Biochemist: The target is a DUF177 domain-containing protein from Bacillota: MVIDVRKCNAERKYTGELDFGFRGDESLIDIPFVCFSSPVQAHLFYEILEDDSVEVSGEVSFTLKGACSRCLKEIEQRISYETEALFVPQGRKAEAEDYTYRNGIVDLGEFLRDTVLFALPSALFCPEGCSAPEYNEE

The starting minibinder is: MNVKRAAFRLFRKLKPRMEEKDYIEFRRTVNRLMARAGGEENAKEIFEELDKLEKEFEAQFARRQRRKRR

The predicted pose of the binder on its target:
């Protein structure tokens, strides 16, 4: 899960696309009886700027399985989350919220873990509302 | 949305001083704020809550720093 900036510069290829899966970190889930039911899929685009900063943007998606936090019915919910980051070469001035990289290698691991952390909900709900007992309409 | 990006950027700013339990606490608070977000009339209130959240974490970090020096 890296971008080789030195190789990109040598080939004069300053944009790219990454599409890959990784294992979601279960310790990030703060909902009882819920787990990942799929790998996390990442679809990312990157651009290497003239100052060697690297912009990364894209989407992560995954599914969660477990009990609805309201009705306890077992459900599966797909989650998709847009994300972005700037990676600044170490030794350059970077804002506090930016990532850094060194030795020409952008490591996406921390950024993806942070992204999943923010993509996770605090509760799992039935997508179209919980089923309730039907009342007889007379 | 701009509020979600502001929250993510704030997390990144604070992250070097966070412990793992802080990550979950931060996300829970942000999710509560997002659940309150609706139309545009709430956006200013939510950004003010993010500023308050930053100050609360900064205070927590300061208290931990004193304990570690013992």
């Amino acid at each position: 899960m890296v971008i080789d900036v030195r190789k990109c510069n040598a080939e004069r290829k300053y944009t790219g696309e990454l599409d890959f899966g990784f294992r979601g970190d279960e310790s990030l889930i703060d909902i009882p009886f819920v787990c990942f039911s799929s790998p996390v899929q990442a679809h990312l685009f990157y651009e290497i700027l003239e100052d060697d900063s690297v912009e990364v943007s894209g989407e992560v998606s995954f599914t969660l399985k477990g009990a609805c936090s309201r009705c306890l019915k077992e459900i599966e919910q797909r989650i998709s989350y847009e994300t972005e980051a700037l990676f600044v070469p170490q030794g350059r001035k970077a804002e506090a919220e930016d990532y850094t990289y060194r030795n020409g290698i952008v490591d996406l691991g921390e950024f993806l873990r942070d992204t999943v952390l923010f993509a996770l909900p605090s509760a799992l709900f039935c997508p179209e509302g919980c089923s309730a007992p039907e009342y007889n309409e007379e | 949305m701009n509020v979600k990006r502001a929250a993510f950027r704030l997390f990144r700013k604070l992250k070097p001083r966070m412990e793992e339990k802080d990550y979950i606490e931060f996300r829970r608070t942000v999710n509560r704020l997002m659940a309150r977000a609706g139309g545009e009339e709430n956006a200013k209130e939510i950004f003010e809550e993010l500023d308050k959240l930053e100050k609360e974490f900064e205070a927590q970090f300061a208290r931990r720093q004193r304990r570690k020096r013992r």

All structures and binding changes here are computed predictions, unconfirmed by measurement.

Do the binder substitutions I24F, N31H and F61L make it bind better?

Structural biologist: Yes, predicted binding goes up. On helix 2, F24 keeps isoleucine's contact with target D30 and adds L28 and L117, plausibly burying more hydrophobic surface. H31 still hydrogen-bonds to target S122, trading a bond to L120's backbone for packing against P121. Position 61 makes no lasting target contact. This becomes the working design.

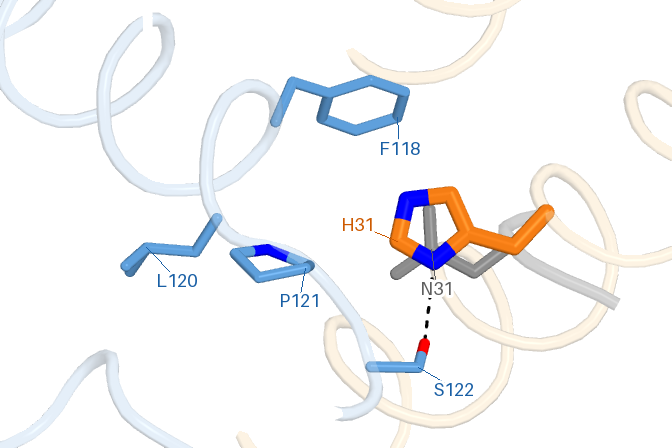
N31H near target F118, L120, P121 and S122, with the old side chain gray, the new orange and target residues blue. These views use one predicted model apiece and draw its polar contacts as dashes; a bond that most other predictions lack is treated as absent in the text.

Biochemist: What's the verdict on A7L with R27K?

Structural biologist: Unfavourable, with weaker predicted binding. Binder R27 hydrogen-bonds to the target backbone at L28 and L117; lysine bonds to L117 and L120 instead, so charge alone may not suffice. Either residue at position 7 only grazes target F118.

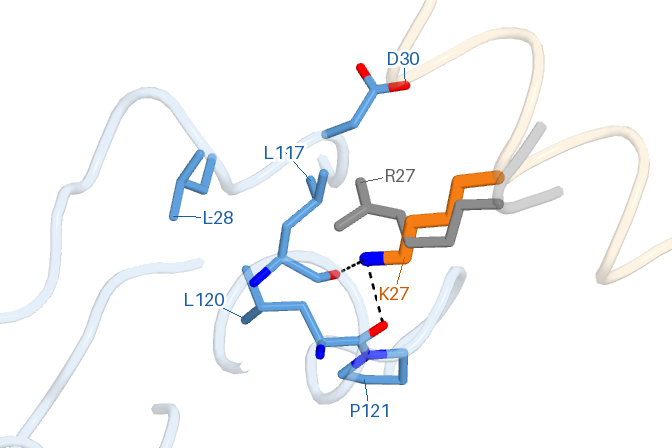
R27K near target L28, L117 and L120.

Biochemist: R12A with R27E would impair recognition. True or false?

Structural biologist: True, and severely, with no reliable binding pose predicted. Alanine cannot make R12's salt bridge to target E84, and glutamate cannot donate R27's hydrogen bonds, so two anchors probably go at once.

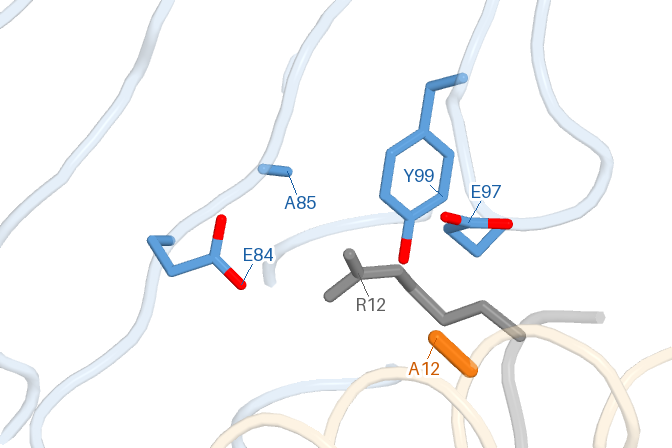
R12A, overlaid on the working design's pose, near target E84, E97 and Y99.

Biochemist: Is the A7K, F8I variant an improvement?

Structural biologist: No, a large predicted regression. On helix 1, F8 lies against target D114, T115 and F118, whereas isoleucine meets only Y81. K7 merely brushes the target. Losing the broad aromatic face is a plausible cause.

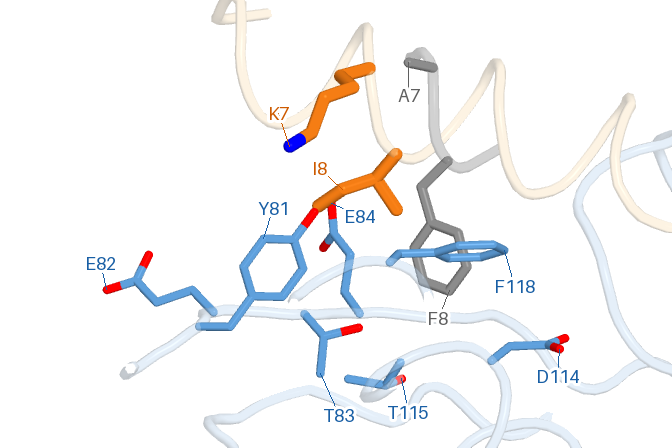
F8I and A7K near target Y81, D114, T115 and F118.

Biochemist: What affinity change is expected for Y23Q with Q60M?

Structural biologist: A predicted increase. Q23 keeps tyrosine's packing against target L117, and its flexible amide side chain adds a hydrogen bond to R113, which may explain the gain. Position 60, on helix 3, has no stable target contact. Both substitutions join the working design.

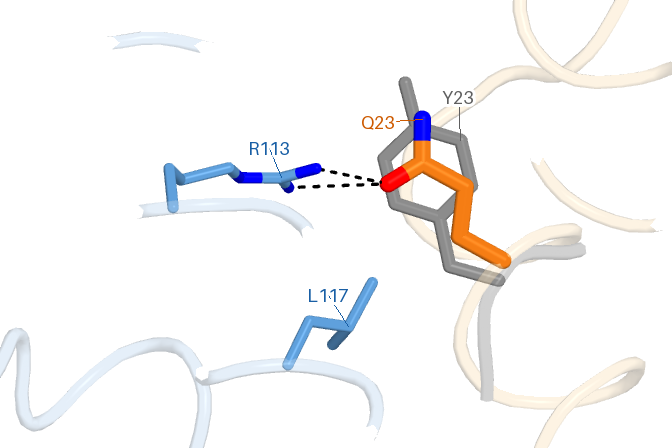
Y23Q near target R113 and L117.

Biochemist: Is binding gained or reduced with F24W and H31V?

Structural biologist: Greatly reduced, in the prediction. The larger W24 touches more of the target, adding S27, I29 and D30, but binder R27 loses its bond to target L28. V31 gives up histidine's hydrogen bonds to target S122 and its contact with P121. Extra bulk apparently doesn't compensate.

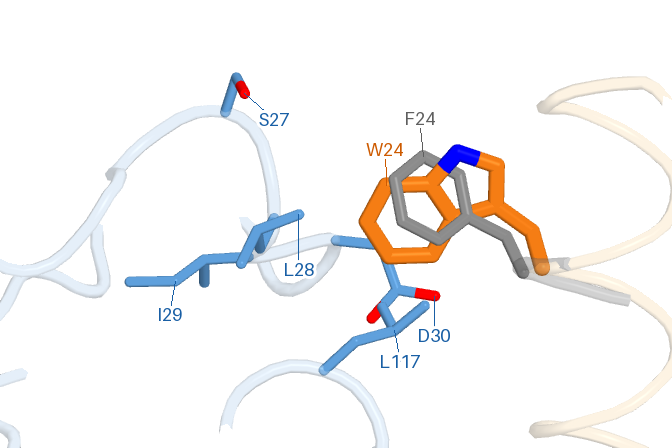
F24W near target S27, L28, I29, D30 and L117.

Biochemist: Do F8T and R27F make it bind better?

Structural biologist: No, it is predicted to bind far worse. The small T8 keeps target F118 but loses D114 and T115. F27 rests against target L117 and F118, yet its ring cannot supply arginine's hydrogen bonds or salt bridge to D30.

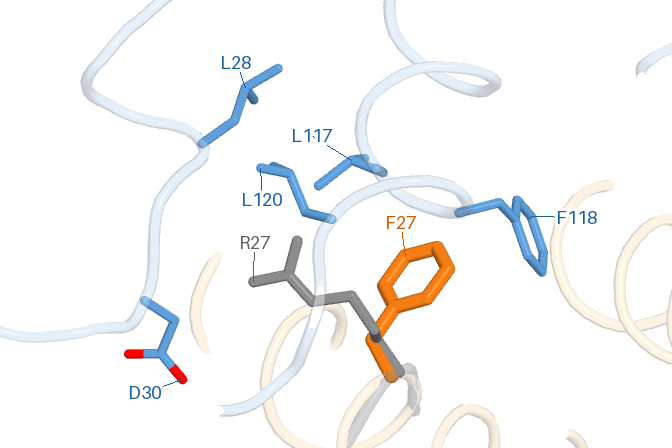
R27F near target L28, D30, L117 and F118.

Biochemist: What's the verdict on R27I with H31F?

Structural biologist: Unfavourable: modelled binding weakens. I27 contacts target L117 and F118, and F31 covers target L120 through S122. Both surrender hydrogen bonds, suggesting this region needs polar partners as well as packing.

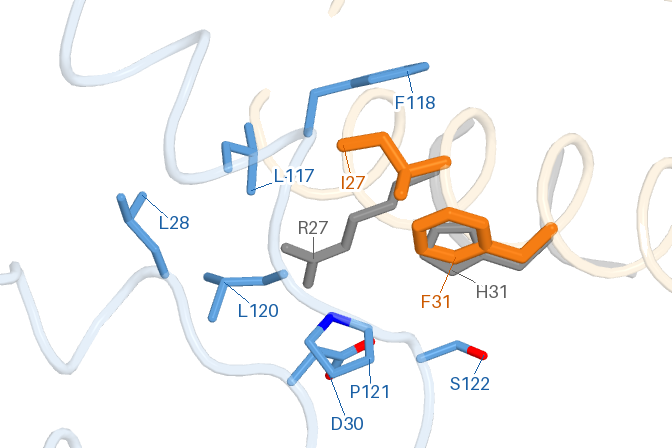
R27I and H31F near target L117, F118, P121 and S122.

Biochemist: R27N with V30I would impair recognition. True or false?

Structural biologist: True, as modelled. N27 is polar but probably too short for arginine's bonds, and only skims target L117 and F118. I30 meets target F118 just as valine does.

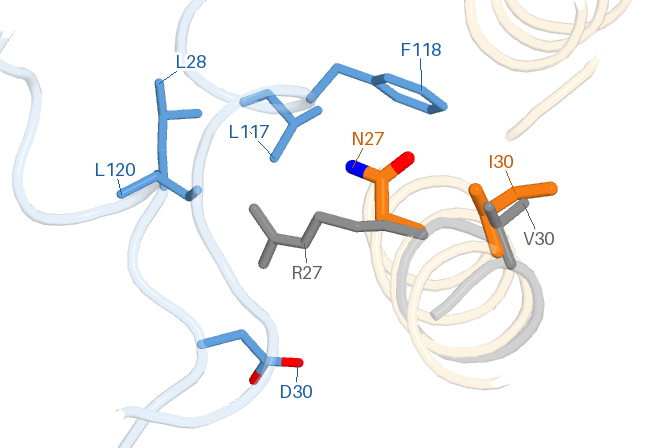
R27N and V30I near target L28, L117 and F118.

Biochemist: Does the E20L, V30A variant represent an improvement?

Structural biologist: Yes, a predicted improvement, though the contacts don't readily explain it. L20 exchanges a salt bridge with target R113 for glancing contacts, and A30 has less hold on target F118. Nearby, binder R27 gains packing against target L120 and binder H31 bonds to F118's backbone, but other contacts disappear. The working design takes both substitutions.

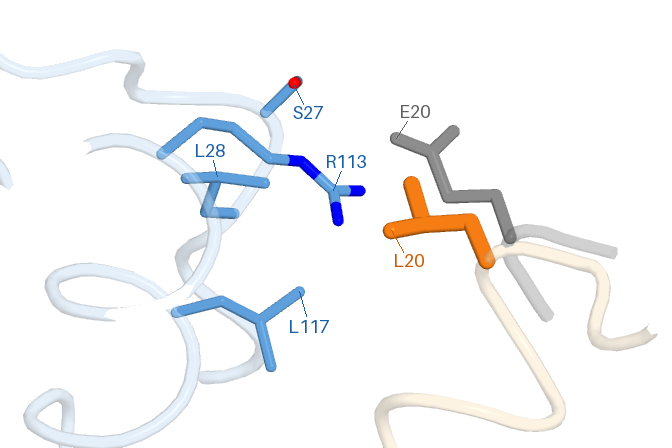
E20L near target S27, L28, R113 and L117.

Biochemist: What is the expected affinity change for R12K with F24I?

Structural biologist: A computed decrease. K12 still lies against target E97 and Y99 but lacks the E84 salt bridge and backbone hydrogen bonds that arginine's forked tip can make together. The smaller I24 loses target L28. Either loss could contribute.

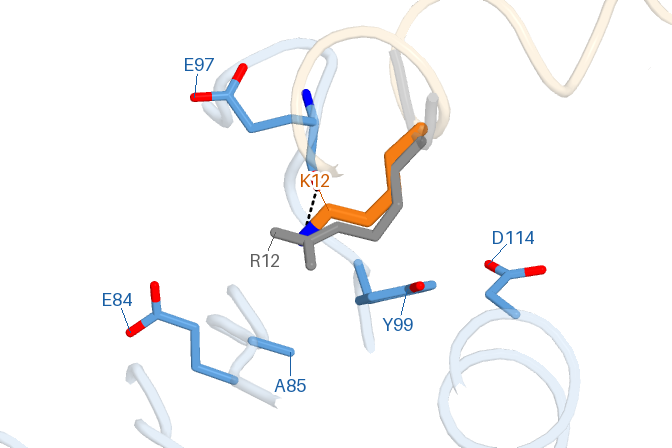
R12K near target E84, E97 and Y99.

Biochemist: Is binding gained or reduced with F11W and H31K?

Structural biologist: Predicted binding is sharply reduced. W11 retains target D114, L117 and F118, while K31 keeps the bond to target F118's backbone and adds A119. Those contacts don't explain the drop. The cost may be indirect, since binder Q23 and R27 lose their bonds to target R113 and L28, respectively.

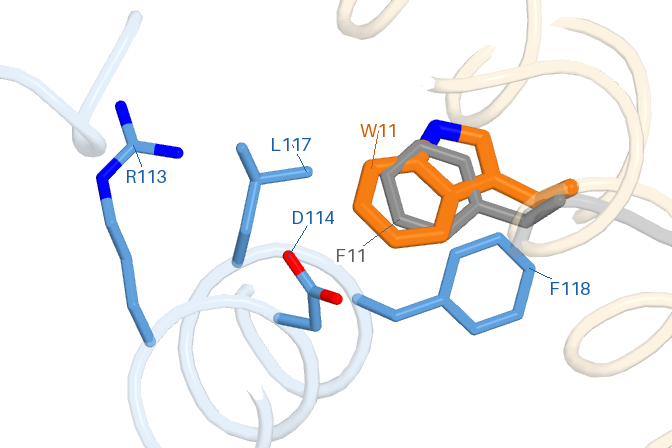
F11W near target D114, L117 and F118.

Biochemist: Do V3P and M34L make it bind better?

Structural biologist: Yes, computed binding goes up. Neither new residue steadily touches the target: position 34 lets go of target F118, while binder H31 now packs against it. Proline can suit a helix's beginning, but the cause remains unclear. Both enter the working design.

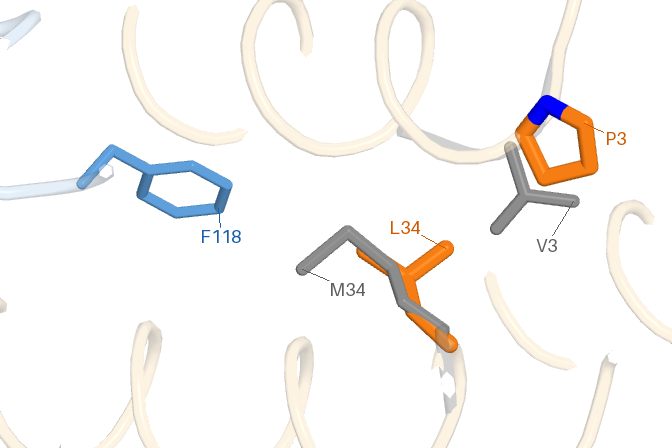
M34L and V3P, shown with target F118.

Biochemist: What's the verdict on R12K, F24A and R28Q?

Structural biologist: Very unfavourable, with much weaker predicted binding. K12 loses the salt bridge to target E84, and neutral Q28 the one to target D30. Little A24 no longer reaches target L28. Losses on both helices probably add up.

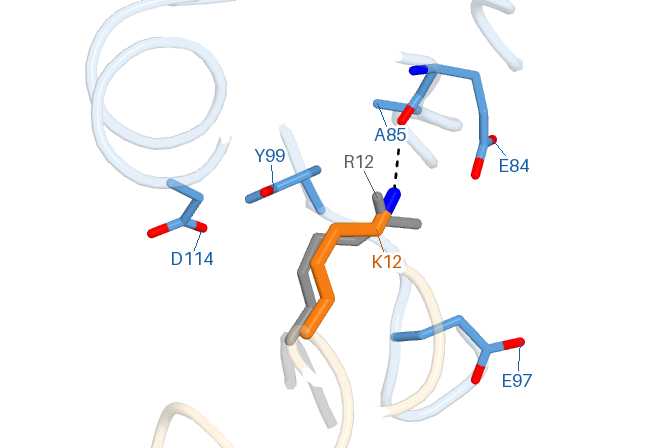
R12K near target E84, E97 and Y99.

Biochemist: K4R, F24I and R27Y would impair recognition. True or false?

Structural biologist: True, the predicted impairment is large. Y27 preserves arginine's packing against target L117, F118 and L120 without its backbone hydrogen bonds, again suggesting those bonds matter. However, I24 also loses target L28. R4 keeps lysine's contact with target Y81.

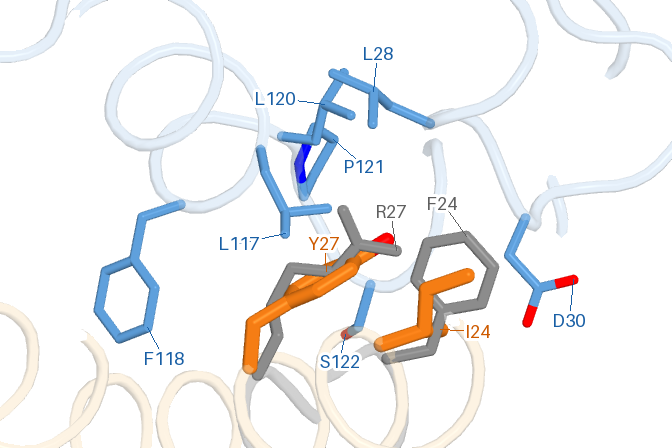
R27Y and F24I near target L28, D30, L117 and L120.

Biochemist: Is the R12E, K13R, R28K variant an improvement?

Structural biologist: No, a modelled regression. E12 hydrogen-bonds to target Y99 but loses arginine's bonds to E84 and E97, and brings negative charge to an acidic patch. K28 drops the salt bridge to target D30. R13 gains one to target E97, apparently not enough.

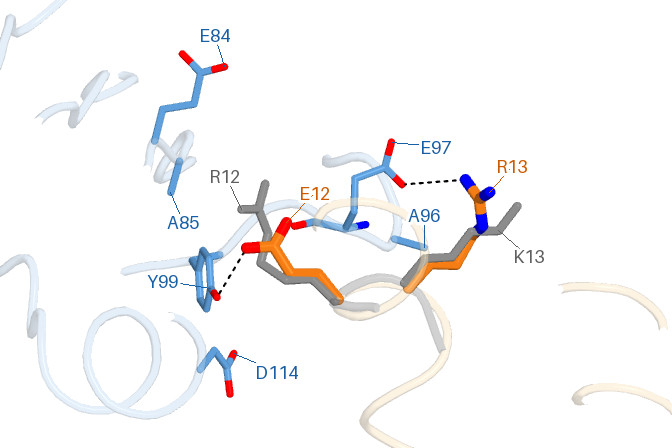
R12E and K13R near target E84, A96, E97 and Y99.

Biochemist: What affinity change is expected for F8Q, R12Y and R27H?

Structural biologist: A large predicted decrease. Q8 swaps target D114 and T115 for Y81. Y12 still packs but forfeits the bonds to target E84 and E97. H27 bonds to the target backbone at L117 and L120, missing L28. Any of these could be costly.

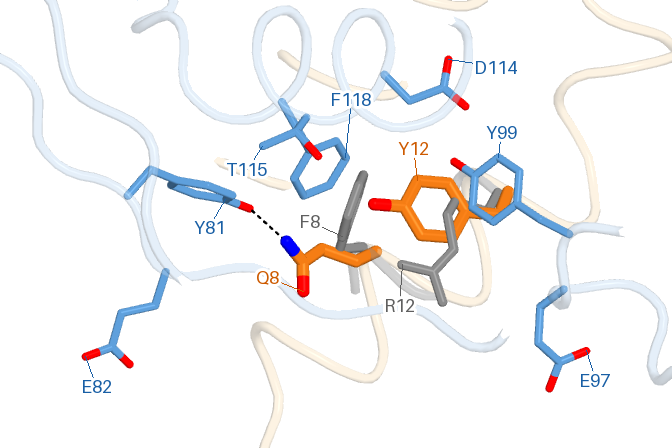
R12Y and F8Q near target Y81, E97, Y99 and F118.

Biochemist: Which design comes out best overall?

Structural biologist: The working design carrying V3P, E20L, Y23Q, I24F, V30A, N31H, M34L, Q60M and F61L. It is predicted to bind far better than the start, with a confidently modelled interface.

Its sequence is: MNPKRAAFRLFRKLKPRMELKDQFEFRRTAHRLLARAGGEENAKEIFEELDKLEKEFEAMLARRQRRKRR

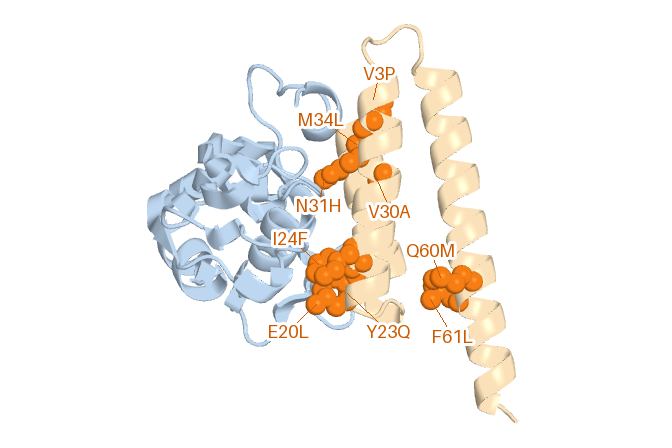
The final complex, target pale blue and binder pale orange, with side chains that differ from the start as orange spheres.

Biochemist: So what does this target want from a binder?

Structural biologist: The predictions favour aromatic packing flanked by arginines. Binder F8, F11 and F26 gather around target F118, while binder F24 covers target L28. Binder R12 engages target E84, E97 and Y99, and binder R27 links the target backbone at L28 and L117. Positive residues at binder positions 9, 15 and 28 pair with target acids, and glutamine at 23 and histidine at 31 combine packing with hydrogen bonding.

They argue against replacing binder R12 or R27, even with lysine, shrinking F8 or F24, putting tryptophan at 11 or 24, or exchanging H31 for valine, phenylalanine or lysine. Every variant combines substitutions, so these preferences are inferences, best supported at positions 8, 12 and 27, where several different replacements all accompany weaker predicted binding.